# Mutating a nanobody against Elongin-B

The target was Elongin-B from Protostomia: MDVFMMIRRKKTTIFTDAKETTPVYELKKMIEGILKVPPRDQRLYNKDNMLMDDDKTLQDCGITVVTAKAQCPAQLGLAVRENGDFESLELTPYSLPPDLPDVMKNQDTANGQDQLA

The starting nanobody, numbered sequentially along its chain: QVQLVESGGGLVQAGGSLRLSCAASRRTDSIYAMAWFRQAPGKEREFVAKIWLPGDYTTYGDSVKGRFTISRDKGKNTVYLQMDSLKPEDTAVYYCAANDNLIFPSLPEYWSYWGQGTQVTVSS

The two are predicted to dock like this:
């Protein structure tokens, strides 16, 4: 019934759940309690780096009970506004699709998740 | 490292009210979330309510929304569960849980610290 999400910003990772029908704005209210940043100064991005609009549900943003399970949660990026401008996302890009032979996939992910400086 | 002590359980008639308390014993400035779960005999542990302490963000299980209220004492890592309009179906052992990290889904296996539970019995 619930969708599970990892919400990442810089060194911070939040893991929790919500309903598919939860508006993005409500998720931003939860984040406000953690980061003390009001929703208007938050941008959330799904795994395709698409901006998630406040009035859309998580389901509308492609986060469903089928795709966002506790053992494989949705990966969301968070950018906040500082000094009038939104920061750049400082997240590892979404993992490359598997197109390699079954046993030789790991050359680009040594030492954990990819990071862009 | 965190010890949780529930209190306030007991016998109450249907339609009545009860208030549970959960006190965290030490090192409470690092607790980020607290929750109530309950378990009736022969059933799995069910999510009741959780509170994200930094901003008092609360969520509730569908079966208790509108009847139960989770709250906390500011400056003390004590949470309460106000239970109103109680029904026989609310009879269970109520457990307090806590996490000292940003992991707080409504599933019992993701919570690190647990109290011993307090019995709530709602009679007809």
């Amino acid at each position: 019934m619930d969708v599970f999400m990892m919400i990442r910003r810089k060194k911070t990772t939040i893991f929790t759940d919500a309903k598919e029908t939860t508006p993005v704005y409500e998720l931003k209210k939860m984040i406000e309690g953690i980061l003390k940043v009001p929703p208007r100064d938050q941008r959330l991005y799904n795994k395709d780096n698409m901006l998630m609009d406040d009035d859309k549900t998580l389901q509308d943003c492609g986060i469903t009970v089928v795709t966002a399970k506790a053992q494989c949660p949705a990966q969301l990026g968070l950018a906040v506004r500082e000094n009038g401008d939104f920061e750049s996302l400082e997240l590892t890009p979404y993992s490359l699709p598997p197109d390699l032979p079954d046993v030789m996939k790991n050359q680009d992910t040594a030492n954990g998740q990819d990071q862009l400086a | 490292q965190v010890q949780l002590v529930e209190s306030g359980g007991g016998l109450v008639q249907a339609g009545g009210s009860l208030r549970l308390s959960c006190a965290a014993s030490r090192r409470t400035d690092s607790i980020y979330a607290m929750a109530w779960f309950r378990q009736a005999p022969g059933k799995e542990r069910e999510f009741v309510a959780k509170i994200w302490l930094p901003g008092d963000y609360t969520t509730y299980g569908d079966s208790v929304k509108g009847r139960f209220t989770i709250s906390r004492d500011k400056g003390k890592n004590t949470v309460y569960l106000q239970m109103d309009s109680l029904k026989p179906e609310d009879t269970a052992v109520y457990y307090c849980a806590a996490n000292d990290n940003l992991i707080f889904p409504s599933l019992p296996e993701y919570w690190s610290y647990w109290g011993q539970g307090t019995q709530v019995t709602v009679s007809s």

All structures and binding changes here were computed by a model assessing predicted interfaces, and none was measured.

1. The first step combined G55F and Y110F. In the binder's CDR2, Gly55 only grazed target Gly33, while Tyr110 in CDR3 rested on target Phe15. Predicted affinity decreased, and the starting design remained the template. Phe55 spread over target Gly33 to Lys36, and Phe110 added Ala70 and Met104. But the binder shifted, and its Phe104, though reaching Ile34, lost Met30 and a backbone hydrogen bond to Thr16, perhaps the greater cost.

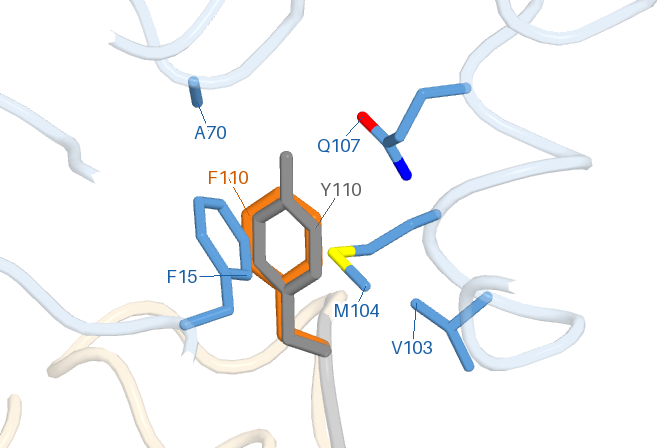
Y110F near target Phe15, Ala70 and Met104, with the old side chain gray, the new one orange and target residues blue. Only one of the repeated predictions is pictured each time, with dashes for its possible hydrogen bonds; only those that persist from model to model count as bonds in the text.

2. Next came G55K and P105K. Gly55 sat at the edge of target Gly33, and CDR3's Pro105 lay against target Phe4, Phe15 and Thr16. The pair was predicted to diminish binding sharply and was dropped. The model could not place this binder reliably; burying a lysine's charge against two aromatic rings is one possible cause.

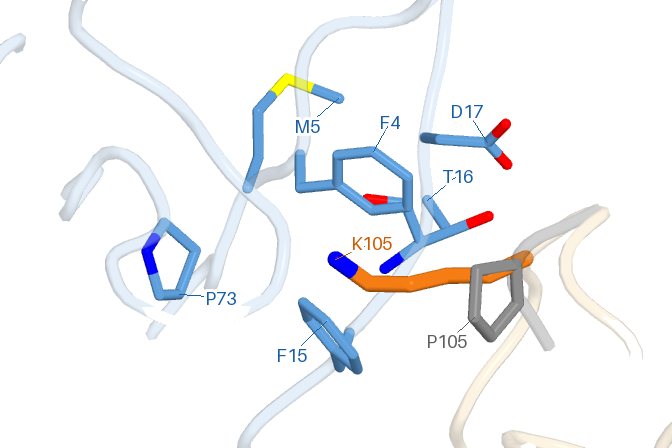
P105K among target Phe4, Phe15, Thr16 and Asp17.

3. F104L and L107I both altered CDR3. Phe104 packed against target Ile14, Thr16 and Met30, with backbone hydrogen bonds to Phe15 and Thr16; Leu107 touched target Phe4. By the model, the variant was less likely to bind, so the template stood. Ile107 still met Phe4, but Leu104 kept only the bond to Phe15, and binder Lys50 and Ile103 also lost contacts. Leucine may have supported the loop less well than a ring.

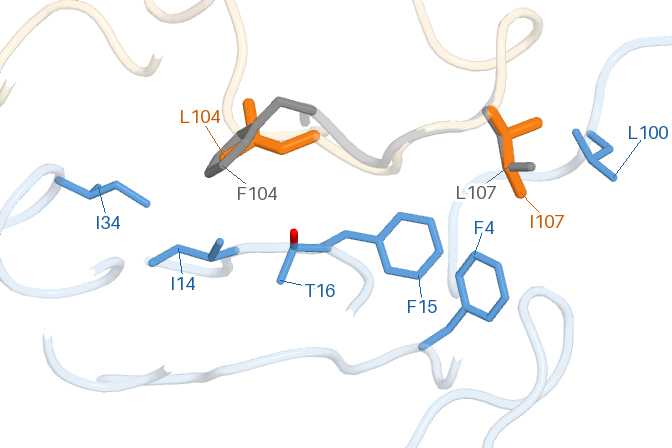
F104L and L107I beside target Phe4, Ile14, Phe15 and Thr16.

4. W52L and G55H changed CDR2, where Trp52 leaned on target Ile34 and Gly55 skimmed Gly33. Together they were predicted to strengthen binding, and the variant became the template. Leu52 contacted both Met30 and Ile34, and His55 met Gly33 and Lys36. The smaller leucine may have let the binder settle against the target's hydrophobic helix, though neither mutation was tested alone.

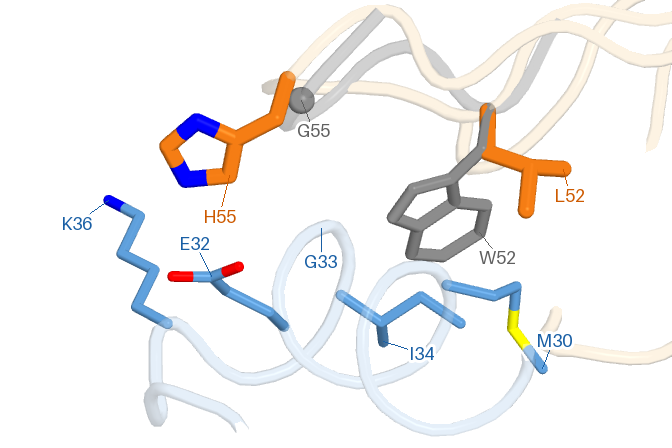
W52L and G55H with target Met30, Gly33, Ile34 and Lys36.

5. P105V replaced a proline that now touched target Phe4, Phe15, Thr16 and Asp17. Predicted affinity increased, and the mutation was carried forward. Val105 retained the first three contacts, while binder Lys50 lost its hydrogen bond to Thr16, so the contacts do not explain the gain. Valine is compact and nonpolar like proline, but its preference for extended backbones may suit a loop running along a target strand.

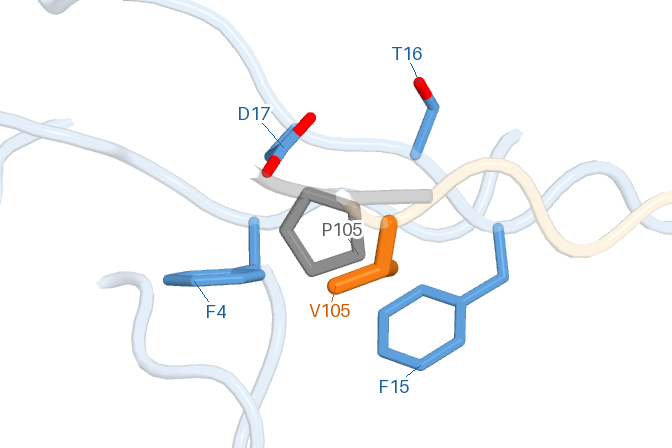
P105V against target Phe4, Phe15, Thr16 and Asp17.

6. This step paired Y57S with L102G. CDR2's Tyr57 hydrogen-bonded to target Glu26 and packed against Glu26, Lys29 and Met30. CDR3's Leu102 touched target Ile14 and bonded to the Phe15 backbone. Predicted binding weakened greatly, and both mutations were discarded. Ser57 made no lasting contact, and Gly102 held only the backbone bond, so lost packing at either or both sites was the likely cause.

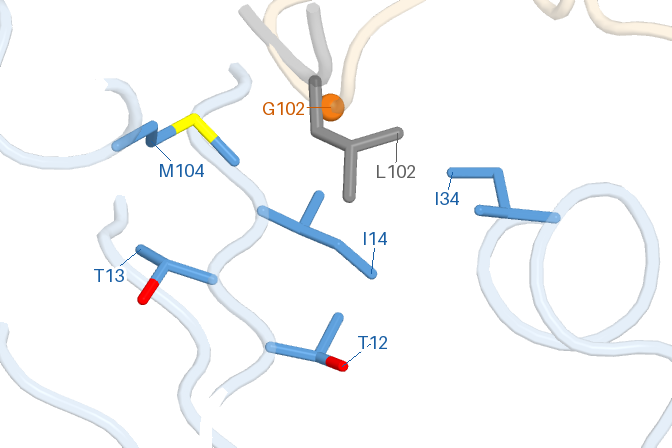
L102G near target Thr13, Ile14 and Ile34.

7. H55G and S106N followed. His55 rested on target Gly33, and CDR3's Ser106 hydrogen-bonded to target Asp17 through both backbone and side chain. Predicted affinity hardly moved, and the template was retained. Gly55 made only glancing contact, while Asn106 preserved both bonds, suggesting that another small, neutral donor could serve there.

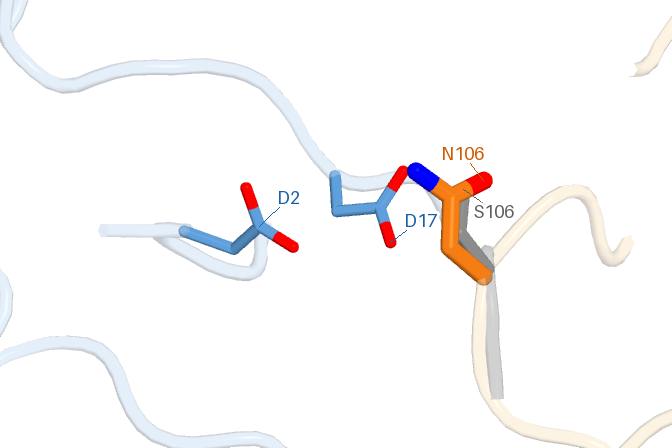
S106N beside target Asp2 and Asp17.

8. L102I was tried alone, at a leucine that packed on target Ile14 and paired with the Phe15 backbone. It was predicted to diminish binding and was not kept. Ile102 held both contacts and added Ile34, so the contacts offer no explanation. Branching close to the backbone may fit this position poorly.

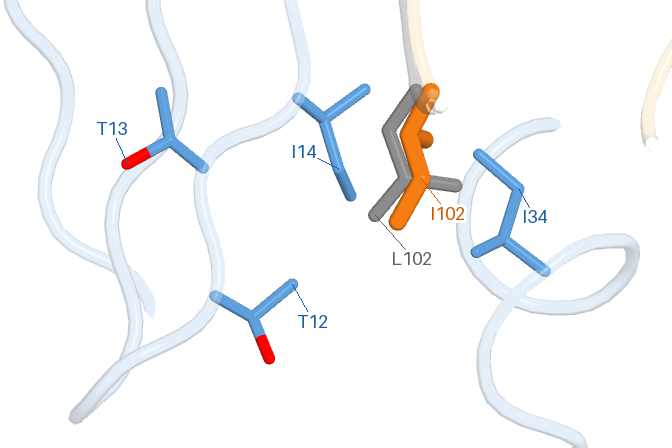
L102I with target Thr13, Ile14 and Ile34.

9. L102I returned alongside S106K, replacing the leucine on target Ile14 and the serine bonded to Asp17. The model rated this variant less likely to bind than the template, which stayed. Lys106 formed a salt bridge with target Asp2, but gave up the side-chain hydrogen bond to Asp17 and approached the like charge of Lys19. Since L102I was unfavorable alone, lysine's own effect was unclear.

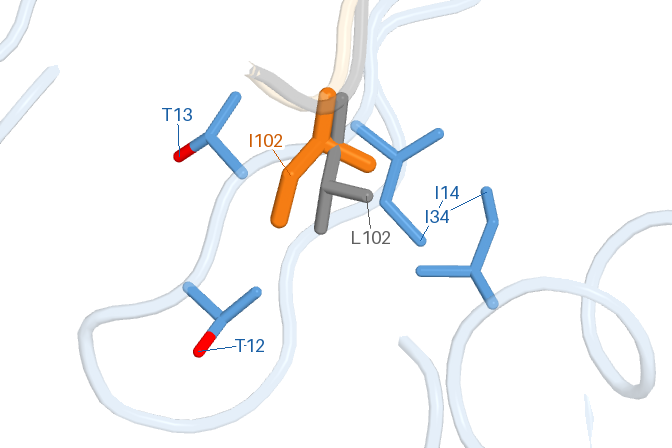
L102I near target Thr12, Thr13, Ile14 and Ile34.

10. Y110F, now on its own, removed the hydroxyl from a ring touching target Phe15 and Ala70. Predicted binding was essentially unchanged, and tyrosine stayed. Phe110 kept both contacts and added target Met104, so the hydroxyl seemed dispensable. This pointed toward G55F as the liability in step 1, although that template differed.

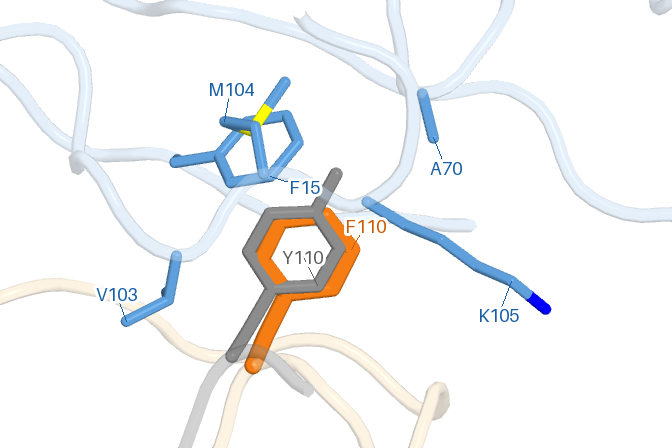
Y110F with target Phe15, Ala70 and Met104.

11. H55G was combined with N101K. His55 lay on target Gly33, whereas Asn101 in CDR3 had no consistent target contact. The pair was predicted to boost binding and gave a new template. Gly55 merely brushed Gly33 and Lys36, and Lys101 made no stable contact either, leaving the gain unexplained at the interface. H55G had brought no gain with S106N, hinting that Lys101 acted indirectly, perhaps through loop shape or charge.

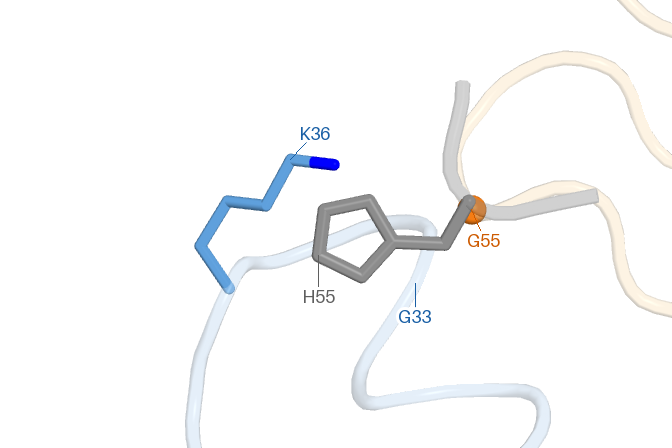
H55G beside target Gly33 and Lys36.

12. L102T and F104E put polar side chains into CDR3. Leu102 now packed against target Ile14 and Ile34, both residues bonded to the Phe15 backbone, and Phe104's backbone also bonded to Thr16. Predicted affinity fell steeply, and the variant was set aside. Thr102 gained a hydrogen bond to the Thr13 backbone but lost Ile34, while Glu104 hydrogen-bonded to Thr16. Those bonds probably could not repay the cost of placing polar groups, one of them charged, beside a hydrophobic surface.

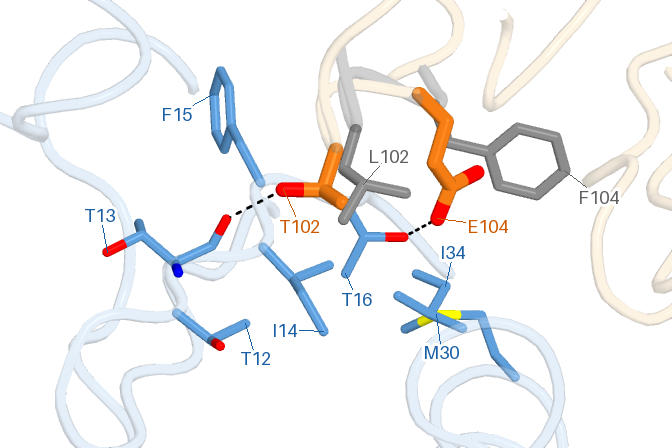
L102T and F104E among target Thr13, Ile14, Phe15, Thr16 and Ile34.

13. Y57R and L107I came next. Tyr57 hydrogen-bonded to target Glu26 and touched Met30, and Leu107 rested on target Phe4. The model saw little difference in binding, so the template held. Arg57 formed a salt bridge with Glu26 and lay along Lys29 and Met30, while Ile107 kept Phe4. Arginine's long stem and polar tip apparently covered both of tyrosine's roles.

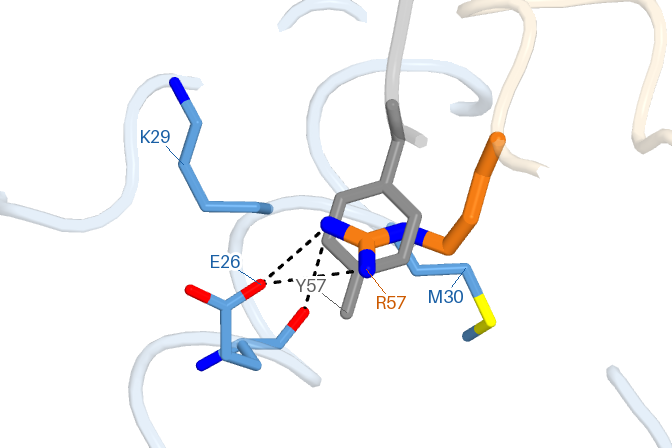
Y57R with target Glu26, Lys29 and Met30.

14. G55F was joined by Y57L, replacing the glycine at the fringe of target Gly33 and Lys36 and the tyrosine on Glu26 and Met30. The mutations were predicted to weaken binding markedly and were rejected. Phe55 touched only Gly33, Leu57 kept Met30 but lost Glu26, and binder Leu52 slipped off Met30. Losing the polar anchor, adding bulk at 55, or both could have been responsible.

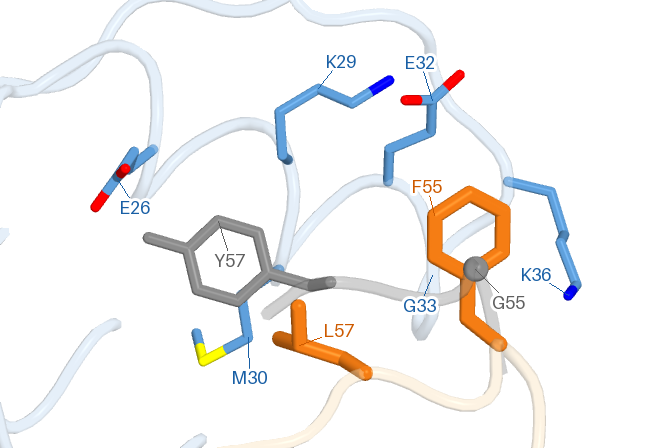
Y57L and G55F near target Glu26, Met30, Gly33 and Lys36.

15. F104Y added a hydroxyl to a residue whose backbone bonded to target Phe15 and Thr16. Predicted affinity stayed about level, and phenylalanine was kept. Tyr104 preserved both bonds and gained nothing, suggesting that either ring could support this stretch of loop.

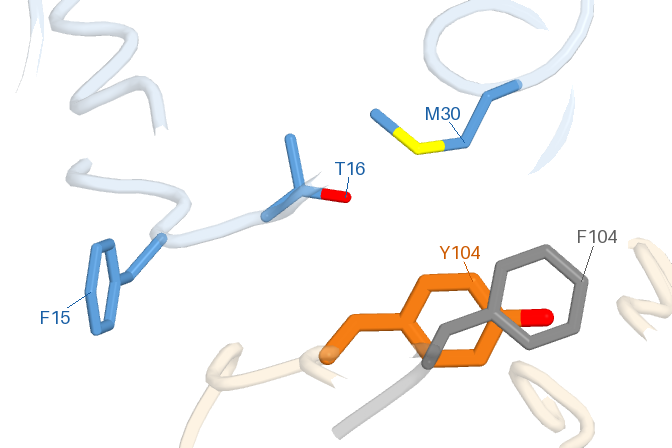
F104Y beside target Phe15, Thr16 and Met30.

The best design was the template from step 11, carrying W52L, N101K and P105V, with Gly55 restored. It had a confidently modelled interface and was predicted to bind far more strongly than the starting nanobody.

Its sequence: QVQLVESGGGLVQAGGSLRLSCAASRRTDSIYAMAWFRQAPGKEREFVAKILLPGDYTTYGDSVKGRFTISRDKGKNTVYLQMDSLKPEDTAVYYCAANDKLIFVSLPEYWSYWGQGTQVTVSS

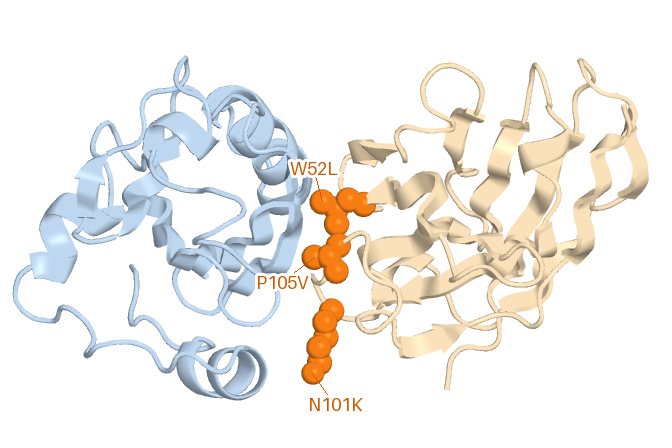
The final complex, with the target pale blue, the binder pale orange and side chains that differ from the start as orange spheres.

On this target, the predictions favored a CDR3 that follows the strand from Ile14 to Asp17, with binder residues 102 and 104 bonded to the Phe15 backbone. They favored leucine at 102, an aromatic ring at 104, and valine over proline at 105. Hydrophobic side chains at 103, 105, 107 and 110 covered target Phe4 and Phe15, while a small, neutral hydrogen-bond donor at 106 suited Asp17. Binder Lys50 and framework Asp62 added salt bridges to target Asp17 and Lys19.

Against the helix, the favored design placed Leu52 on target Met30 and Ile34, and needed no more than glycine at 55. Position 57 did best with a long, polar-tipped side chain, tyrosine or arginine, reaching both Glu26 and Met30. The predictions argued against isoleucine at 102 and, from paired mutations only, against phenylalanine at 55, shorter residues at 57, glycine or threonine at 102, leucine or glutamate at 104, and lysine at 55 or 105.